Side-chain edits in a nanobody against an ArnR1-like winged helix-turn-helix protein

A lone phenylalanine among the acidic side chains of a C-terminal helix marked the site on the target, an ArnR1-like winged helix-turn-helix domain-containing protein. All structures and outcomes described here were computed, and none was confirmed by experiment.

Target sequence: MSRSNRGKYQSIEKILYLANQDKMLNVSVRESEGTDLNNRVNLLLDSNCLEFVKNNGEDKFYKTTKKGKVKLLKMQIKVRKEMGKPTDIHEFELEELLES

Starting nanobody sequence: QVQLVESGGGLVQAGGSLRLSCAASGRTSSVKYIGWFRQAPGKEREIVGAINLRRGRAYYADSVRGRVTISRDYAQNTVYLQMNSLKPEDTAVYYCAALLELIPGSLSTPGRYDYWGQGTQVTVSS

Predicted structure:
Amino acid sequence: MSRSNRGKYQSIEKILYLANQDKMLNVSVRESEGTDLNNRVNLLLDSNCLEFVKNNGEDKFYKTTKKGKVKLLKMQIKVRKEMGKPTDIHEFELEELLES
Amino acid sequence: QVQLVESGGGLVQAGGSLRLSCAASGRTSSVKYIGWFRQAPGKEREIVGAINLRRGRAYYADSVRGRVTISRDYAQNTVYLQMNSLKPEDTAVYYCAALLELIPGSLSTPGRYDYWGQGTQVTVSS
């Protein structure tokens, strides 16, 4: 992907990263349809890389699924290979996730 | 809360061997990985290896691959780092650390580990 395909908003990688944390990804219930964030969250929900957890009336909360964690690691490995950086520990982590 | 105590460090000749121990106590059932890190003077803390406590599968950094083995003694709640064919560049303070949850990219990242031991000095003379 060229740099021009990275929007000014939350990237797929950042969404999966944030949703992987204990506090989860939170998105305002007022987030408009058609925004980049809303479209990317829906894409990840449709592909089972995110899952809905709860709605507290102000925010909807999402967490990264196992499939989403695998996707994030594969993206990290691809970027690192393109930069000529070691990937051995990320590949170890990938095998750990697939075996769980 | 988990407490970790390293032991087994010391002075050893190049080519020698040394076994480090990481004794864990407290709520150890929550720990999924033990990582071994080292920090040489003037350098950042770097991973040496890590072990999945349930499966026993271990990762080894390229700089030590083939020279180190991580094992566990389930009954004593202790993880070992066996180091062979030691080199002067292995001189460092060695730390064990506990990781409660694997997040993508976290295994080699010191800031992601939840509990740390105090460290044990390993000095390899030429």
């Amino acid at each position: 992907m060229s740099r021009s395909n990275r929007g000014k908003y939350q990237s797929i990688e950042k969404i999966l990263y944030l949703a992987n944390q204990d506090k989860m990804l939170n998105v305002s219930v007022r987030e408009s349809e058609g925004t980049d964030l809303n479209n990317r969250v829906n894409l990840l929900l449709d592909s089972n890389c995110l899952e809905f957890v709860k709605n507290n009336g102000e925010d909807k909360f999402y967490k990264t699924t196992k499939k989403g964690k695998v996707k994030l690691l594969k993206m990290q490995i691809k970027v690192r290979k393109e930069m000529g950086k070691p990937t051995d520990i990320h590949e170890f982590e990938l095998e750990e996730l697939l075996e769980s | 809360q988990v407490q970790l105590v390293e032991s087994g460090g010391g002075l050893v000749q190049a080519g020698g061997s040394l076994r480090l121990s990481c004794a864990a106590s407290g709520r150890t059932s929550s720990v999924k990985y033990i990582g071994w890190f080292r920090q040489a003077p003037g350098k950042e803390r770097e991973i040496v290896g890590a072990i999945n406590l349930r499966r026993g599968r271990a990762y080894y950094a390229d700089s030590v691959r083939g020279r180190v083995t991580i094992s566990r003694d389930y009954a004593q709640n202790t993880v070992y780092l066996q180091m062979n064919s030691l080199k002067p560049e292995d001189t460092a303070v060695y730390y064990c650390a506990a990781l409660l949850e694997l997040i993508p990219g976290s295994l080699s990242t010191p800031g992601r580990y939840d509990y740390w031991g105090q460290g044990t000095q390993v000095t390899v003379s030429s």

Residues were numbered sequentially along each chain, without an antibody numbering scheme. In the starting model, the binder's CDR1 and CDR2 faced target Phe92 and its acidic neighbours, while CDR3 reached from Ile89 and Glu93 across to Lys69, Leu72 and Leu73. Each trial was compared with the baseline, the best design up to that point. All edited positions belonged to the binder.

In trial 1, the predicted strength of binding fell for L102R/I103L/G105L. Within CDR3, Arg102 failed to keep the contact that leucine had made with target Glu93, and residue 103 moved from target Asn20 to Lys66 and Leu97. Leu105 rested on target Lys69 and Leu73, giving up glycine's backbone hydrogen bond to Glu93. The pose shifted, and binder Pro104 left Leu72 and Leu73. No edit could be blamed individually.

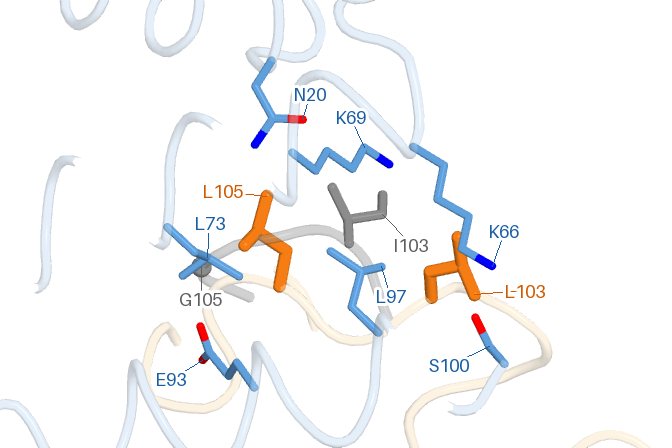
G105L and I103L near target Lys66, Lys69, Leu73 and Leu97, with the old binder laid onto the new pose, old side chains gray, new ones orange and target residues blue. These views use one predicted model apiece and draw its polar contacts as dashes; the discussion ignores those that don't recur across predictions.

Trial 2 introduced R55V/G105D/L107A, and binding was predicted to be far weaker than the baseline's. The variant could not be placed reliably on the target. Binder Arg55 had formed a salt bridge with target Glu96, Leu107 had covered Ile89 and Phe92, and Gly105 had bonded to Glu93. Losing a charge pair and hydrophobic bulk while adding an acid near Glu93 could all have contributed.

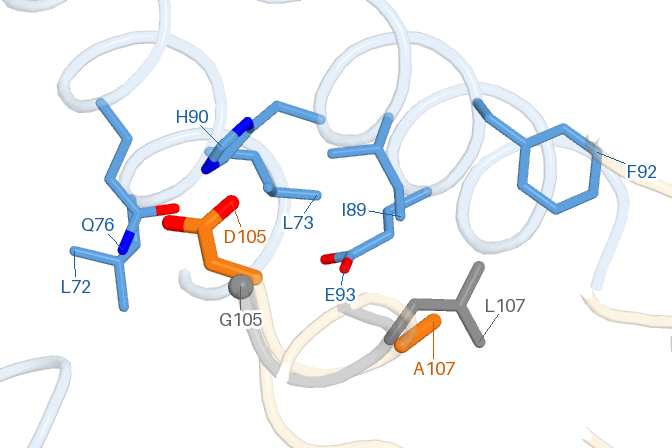
G105D and L107A laid onto the earlier pose, with target Ile89, His90, Phe92 and Glu93.

With S108T, in trial 3, the baseline was outperformed in predicted binding. Both serine and threonine at this CDR3 position lay against target Ile89, and the added methyl group probably suited that hydrophobic neighbour. Elsewhere, binder Arg55 gained a salt bridge to Glu95 and Leu102 reached Glu96, although Arg112 lost its hydrogen bond to Tyr17 and Asp62 approached the like-charged Asp88. The edit was carried forward.

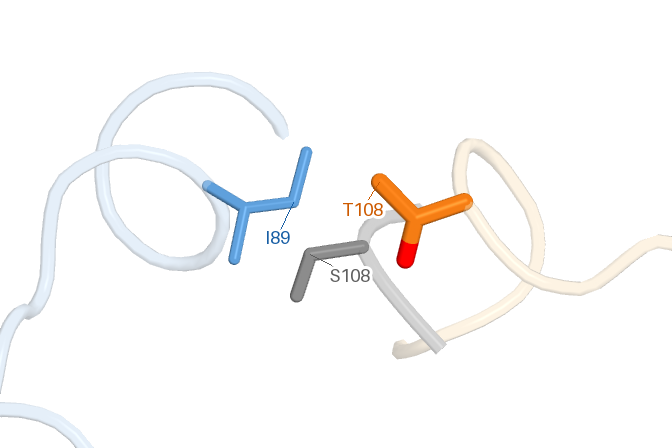
S108T beside target Ile89.

For Y33F/Y59V/G105N, in trial 4, predicted binding strengthened. In CDR1, Phe33 gave up tyrosine's hydrogen bond to target Glu96 but lay against both Glu96 and Phe92. In CDR2, Val59 lost a hydrogen bond to target Asp88 while still touching Asp88, Ile89 and Phe92. Asn105 kept the backbone bond to Glu93 and added hydrogen bonds to target Gln76 and His90, which glycine had no side chain to reach. This trial could not apportion the gain, and all three edits entered the baseline.

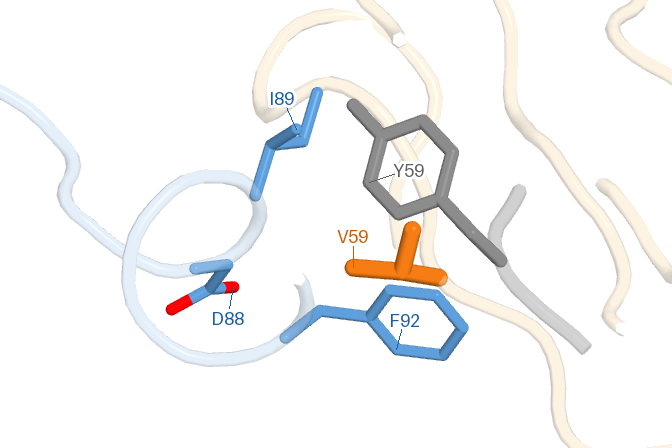
Y59V with target Asp88, Ile89 and Phe92.

R57V, in trial 5, left predicted binding about unchanged. Arg57 in CDR2 had lain on target Phe92 and formed salt bridges with Glu95 and Glu96, whereas valine kept only the Phe92 contact. The bridges apparently added little, as is common for charge pairs that compete with water. The baseline kept arginine.

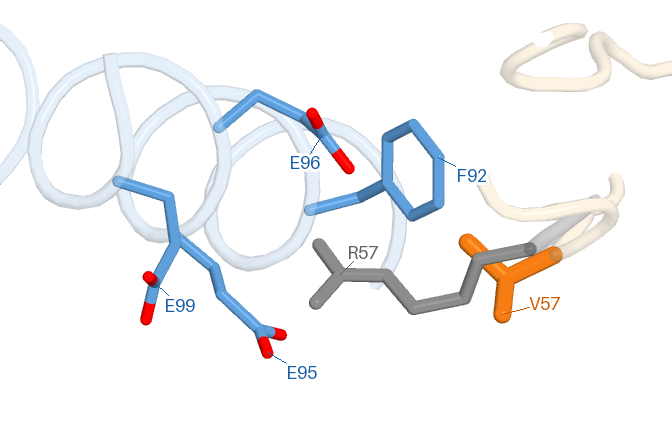
R57V with target Phe92, Glu95 and Glu96.

After P104Y, in trial 6, the baseline was expected to be by far the better binder. Pro104 in CDR3 had nestled among target Asn20, Lys69, Leu72, Leu73 and Leu97. Tyrosine only grazed Thr64 and Thr65, and binder Asn105 lost its hydrogen bond to Gln76. The pocket was probably too small for the aromatic ring, and proline may also have held the loop in shape.

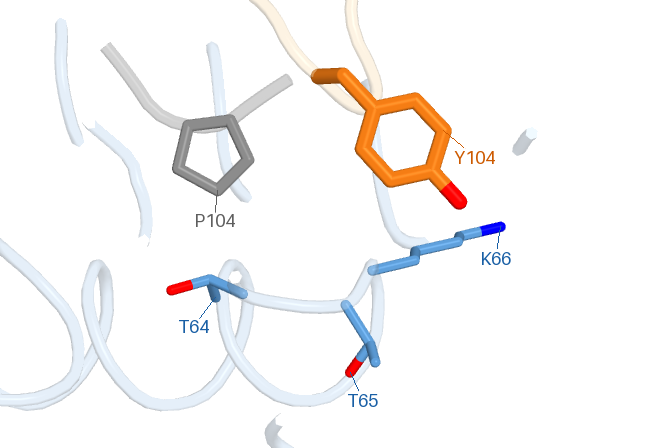
P104Y with target Thr64, Thr65 and Lys66, the old binder laid onto the new pose.

In trial 7, the modelled strength of binding dropped sharply for N105D. Aspartate retained the bonds to target His90 and Glu93 but lost the one to Gln76, and binder Arg112 lost a salt bridge to Asp22. A new bridge from binder Glu101 to Lys69 did not compensate. Because the two side chains are nearly the same size, the likely causes were the missing amide donor and a negative charge close to Glu93.

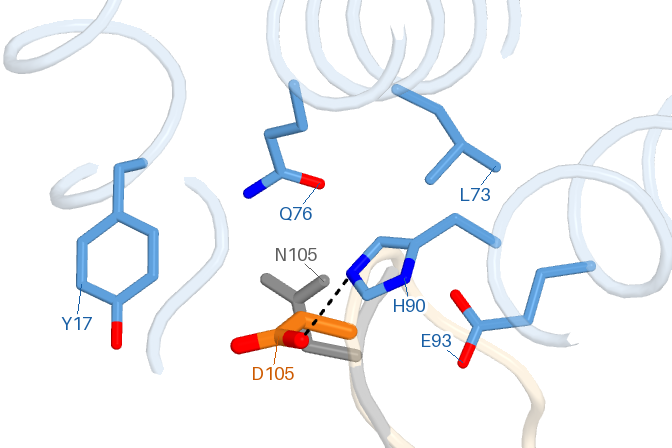
N105D with target Gln76, His90 and Glu93.

Trial 8 made I103V, and predicted binding improved on the baseline. Isoleucine at this CDR3 position had only brushed target Asn20, Lys69 and Glu93, while valine settled against Lys69. The shorter branched side chain may have fitted more easily beside the hydrocarbon stem of the lysine. The edit was retained.

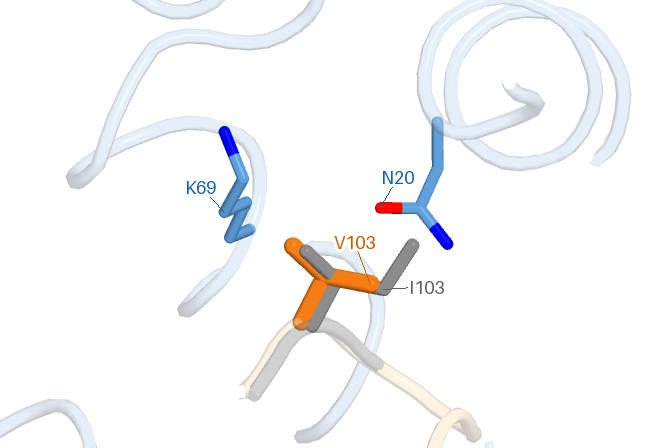
I103V with target Asn20 and Lys69.

With F33D, in trial 9, the variant fell far behind the baseline in predicted binding. Aspartate still touched target Phe92, but it put a negative charge beside Glu96, where phenylalanine had offered a neutral surface. Binder Arg57 lost its salt bridge to Glu96, and Asn52 its packing there. Repulsion and the loss of hydrophobic surface were plausible causes.

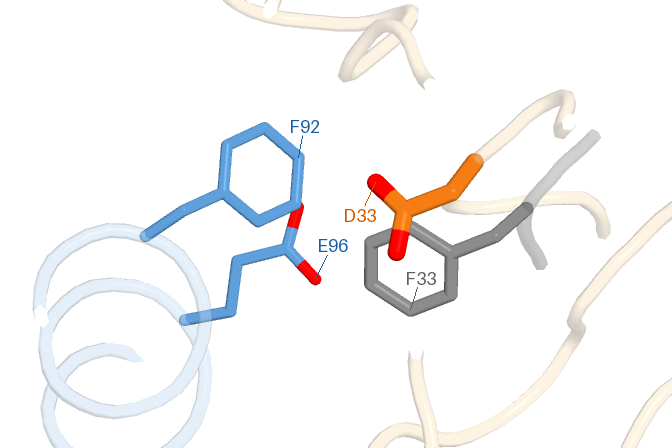
F33D with target Phe92 and Glu96.

For R57L, in trial 10, the predicted strength of binding held about steady. Like valine, leucine stayed on target Phe92 and surrendered the salt bridges to Glu95 and Glu96. A larger hydrophobic side chain thus offered no evident advantage, and the edit was not kept.

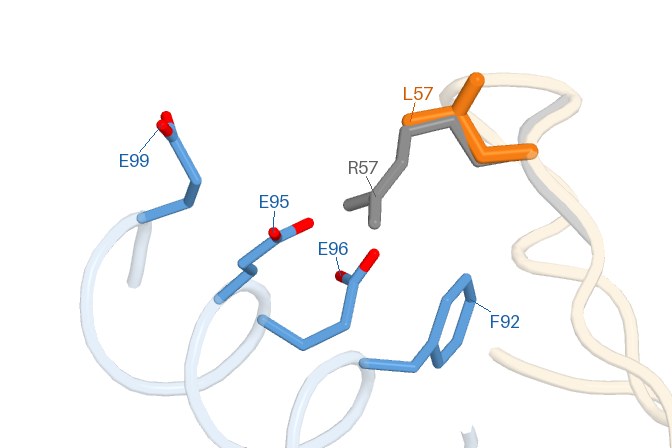
R57L with target Phe92, Glu95 and Glu96.

R57S/V59Y/R112Y, in trial 11, weakened predicted binding relative to the baseline. Ser57 touched target Phe92 and replaced arginine's salt bridges with a hydrogen bond to Glu96, and Tyr59 restored the hydrogen bond to Asp88. In CDR3, Tyr112 bonded to target Gln21, whereas arginine had held the Asn20 backbone and paired with Asp22. The new hydrogen bonds evidently did not offset the losses, which this trial alone could not assign to one edit.

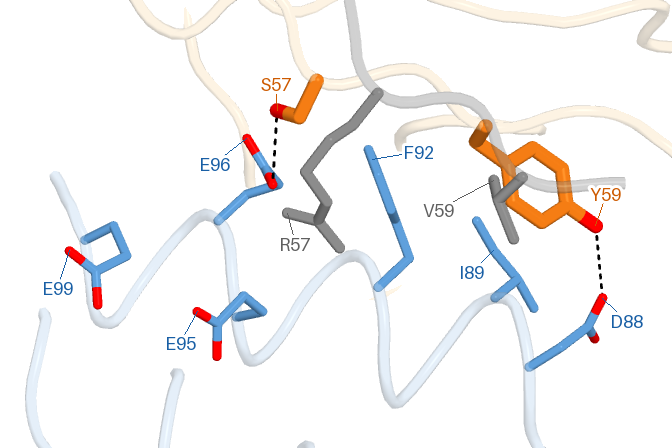
V59Y and R57S with target Asp88, Ile89, Phe92 and Glu96.

With R57S alone, in trial 12, the baseline was roughly matched in predicted binding. Serine made only glancing contact with target Phe92 and Glu96, but binder Arg55 took up salt bridges to Glu95 and Glu96 and may have covered for the missing arginine. This suggested that the preceding loss arose mainly from the other edits. The baseline stood.

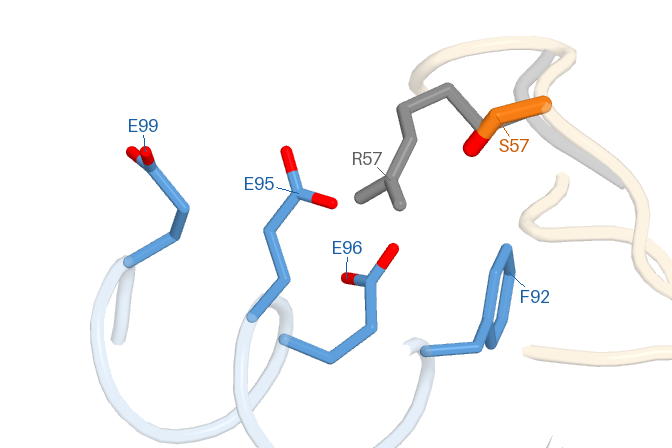
R57S with target Phe92, Glu95 and Glu96.

In trial 13, computed binding declined steeply for P104E/T108N/R112I. No dependable pose emerged, so the new contacts were unknown. The edits put a charge in place of the proline that had filled the target's leucine-lined pocket, replaced the threonine on Ile89, and removed the arginine that had engaged Asn20 and Asp22. Any of these CDR3 changes could have mattered.

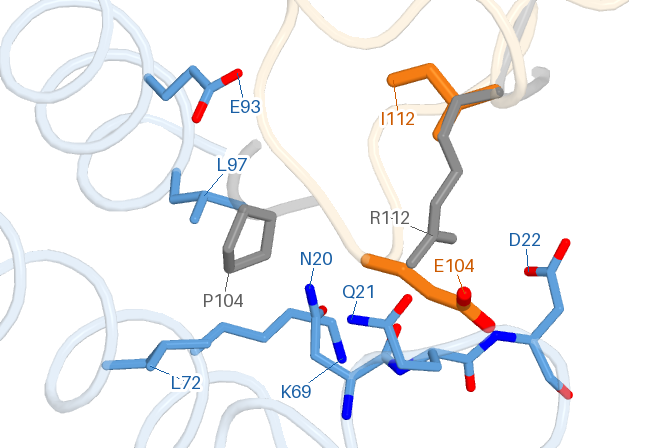
P104E and R112I laid onto the earlier pose, with target Asn20, Asp22, Lys69, Leu72 and Leu97.

Trial 14 combined R55M/V103L/N105F, and predicted binding was much weaker than the baseline's. Met55 found no lasting partner where arginine had paired with target Glu99, while Leu103 remained on Lys69. Phe105 lay against target Leu72, Leu73, Gln76 and His90 but could not form asparagine's side-chain hydrogen bonds. Binder Pro104 lost its bond to Asn20 and its contact with Leu97, possibly through crowding by its larger neighbours, although the edits were not separated.

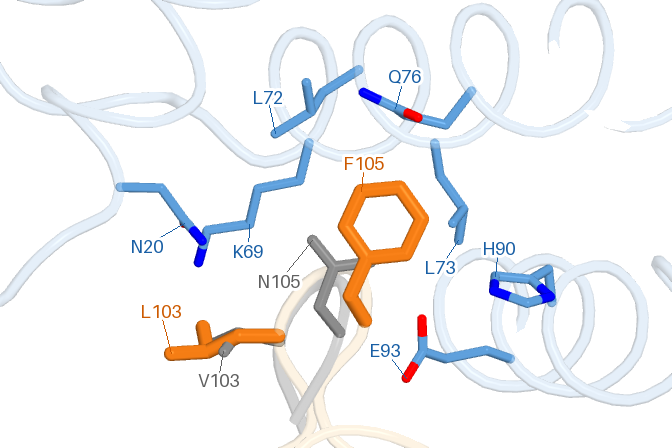
N105F and V103L with target Lys69, Leu72, Leu73, Gln76 and His90.

After V59Y, in trial 15, the baseline remained the better binder in the prediction. Tyrosine touched the same target residues as valine, Asp88, Ile89 and Phe92, and added a hydrogen bond to Asp88. However, binder Asn52 lost its packing on Glu96, Asp62 left Pro86, and Arg55 switched from Glu99 to Glu96. The bulkier ring may have displaced the surrounding residues. This isolated reversal supported a contribution from valine in trial 4.

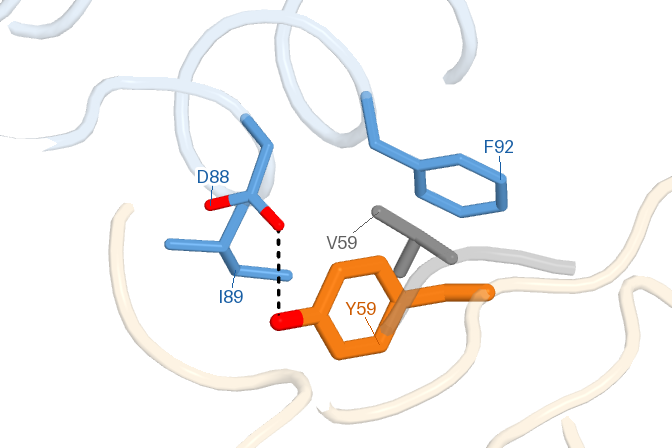
V59Y with target Asp88, Ile89 and Phe92.

For R57K/V103Y/S106T, in trial 16, the expected strength of binding decreased. Lys57 kept target Phe92 and the salt bridge to Glu95 but not the one to Glu96. Tyr103 still lay on Lys69, and Thr106 preserved serine's backbone bond to Glu93. The contacts did not clearly explain the loss, although the earlier tolerance at position 57 pointed toward the added bulk in CDR3.

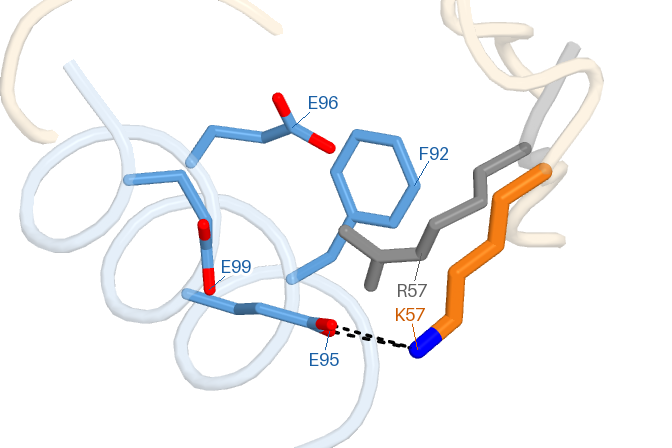
R57K with target Phe92, Glu95 and Glu96.

F33M, in trial 17, left modelled binding essentially level with the baseline. Methionine kept the contact with target Phe92 and lost that with Glu96, which gained a salt bridge from binder Lys32. A neutral hydrophobic side chain therefore seemed sufficient here, even without a ring. Phenylalanine stayed in the baseline.

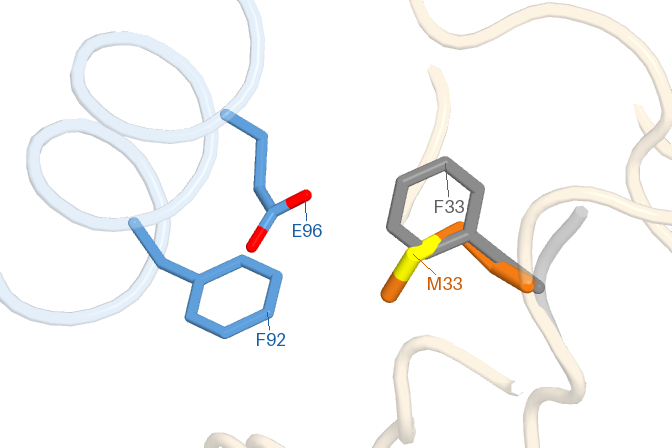
F33M with target Phe92 and Glu96.

With V59Y/V103I/T108S, in trial 18, the baseline was again predicted to bind better. All three edits restored starting residues. Tyr59 regained its bond to target Asp88, with the same neighbouring losses as before, Ile103 moved from Lys69 to Asn20, and Ser108 only skimmed Ile89 and Glu93. The result agreed with the earlier single edits at these positions.

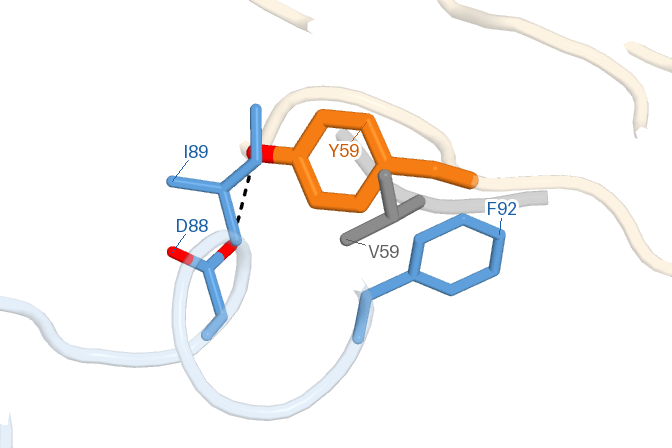
V59Y beside target Asp88, Ile89 and Phe92.

The best design overall came from trial 8 and carried Y33F/Y59V/I103V/G105N/S108T. It was predicted to bind far better than the starting nanobody, with a confidently modelled interface.

Final nanobody sequence: QVQLVESGGGLVQAGGSLRLSCAASGRTSSVKFIGWFRQAPGKEREIVGAINLRRGRAVYADSVRGRVTISRDYAQNTVYLQMNSLKPEDTAVYYCAALLELVPNSLTTPGRYDYWGQGTQVTVSS

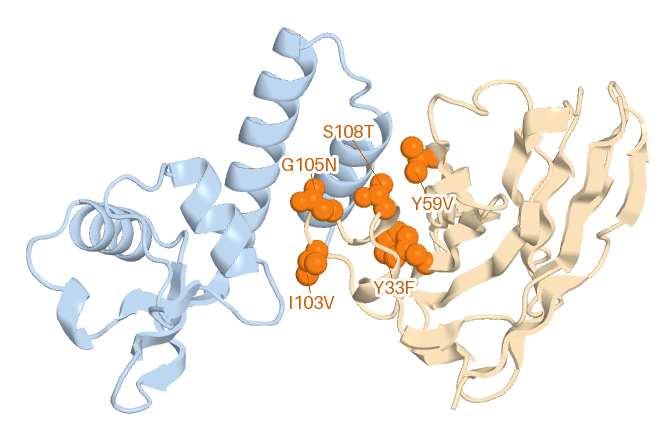
The whole final complex, with the target pale blue, the binder pale orange and side chains that differ from the start shown as orange spheres.

Taken together, the predictions favored hydrophobic cover for target Ile89 and Phe92. This came from phenylalanine or methionine at binder position 33, a compact valine at 59 and threonine at 108, alongside Leu107 and the framework residue Ile47. In CDR3, they favored valine at 103 against target Lys69, proline at 104 in the pocket lined by Leu72, Leu73 and Leu97, and a neutral amide at 105 bonding to Gln76 and His90. The backbone of binder residues 105 to 107 held target Glu93.

Positive charge was not uniformly needed on this acidic surface, since binder position 57 accepted valine, leucine or serine in place of arginine. Arg55 and Arg112 were replaced only in combinations, all predicted to bind less well, so their individual value remained uncertain. The predictions argued most clearly against aspartate at 33 or 105, next to the target's glutamates, and against tyrosine at 104 or 59, even where it supplied an extra hydrogen bond.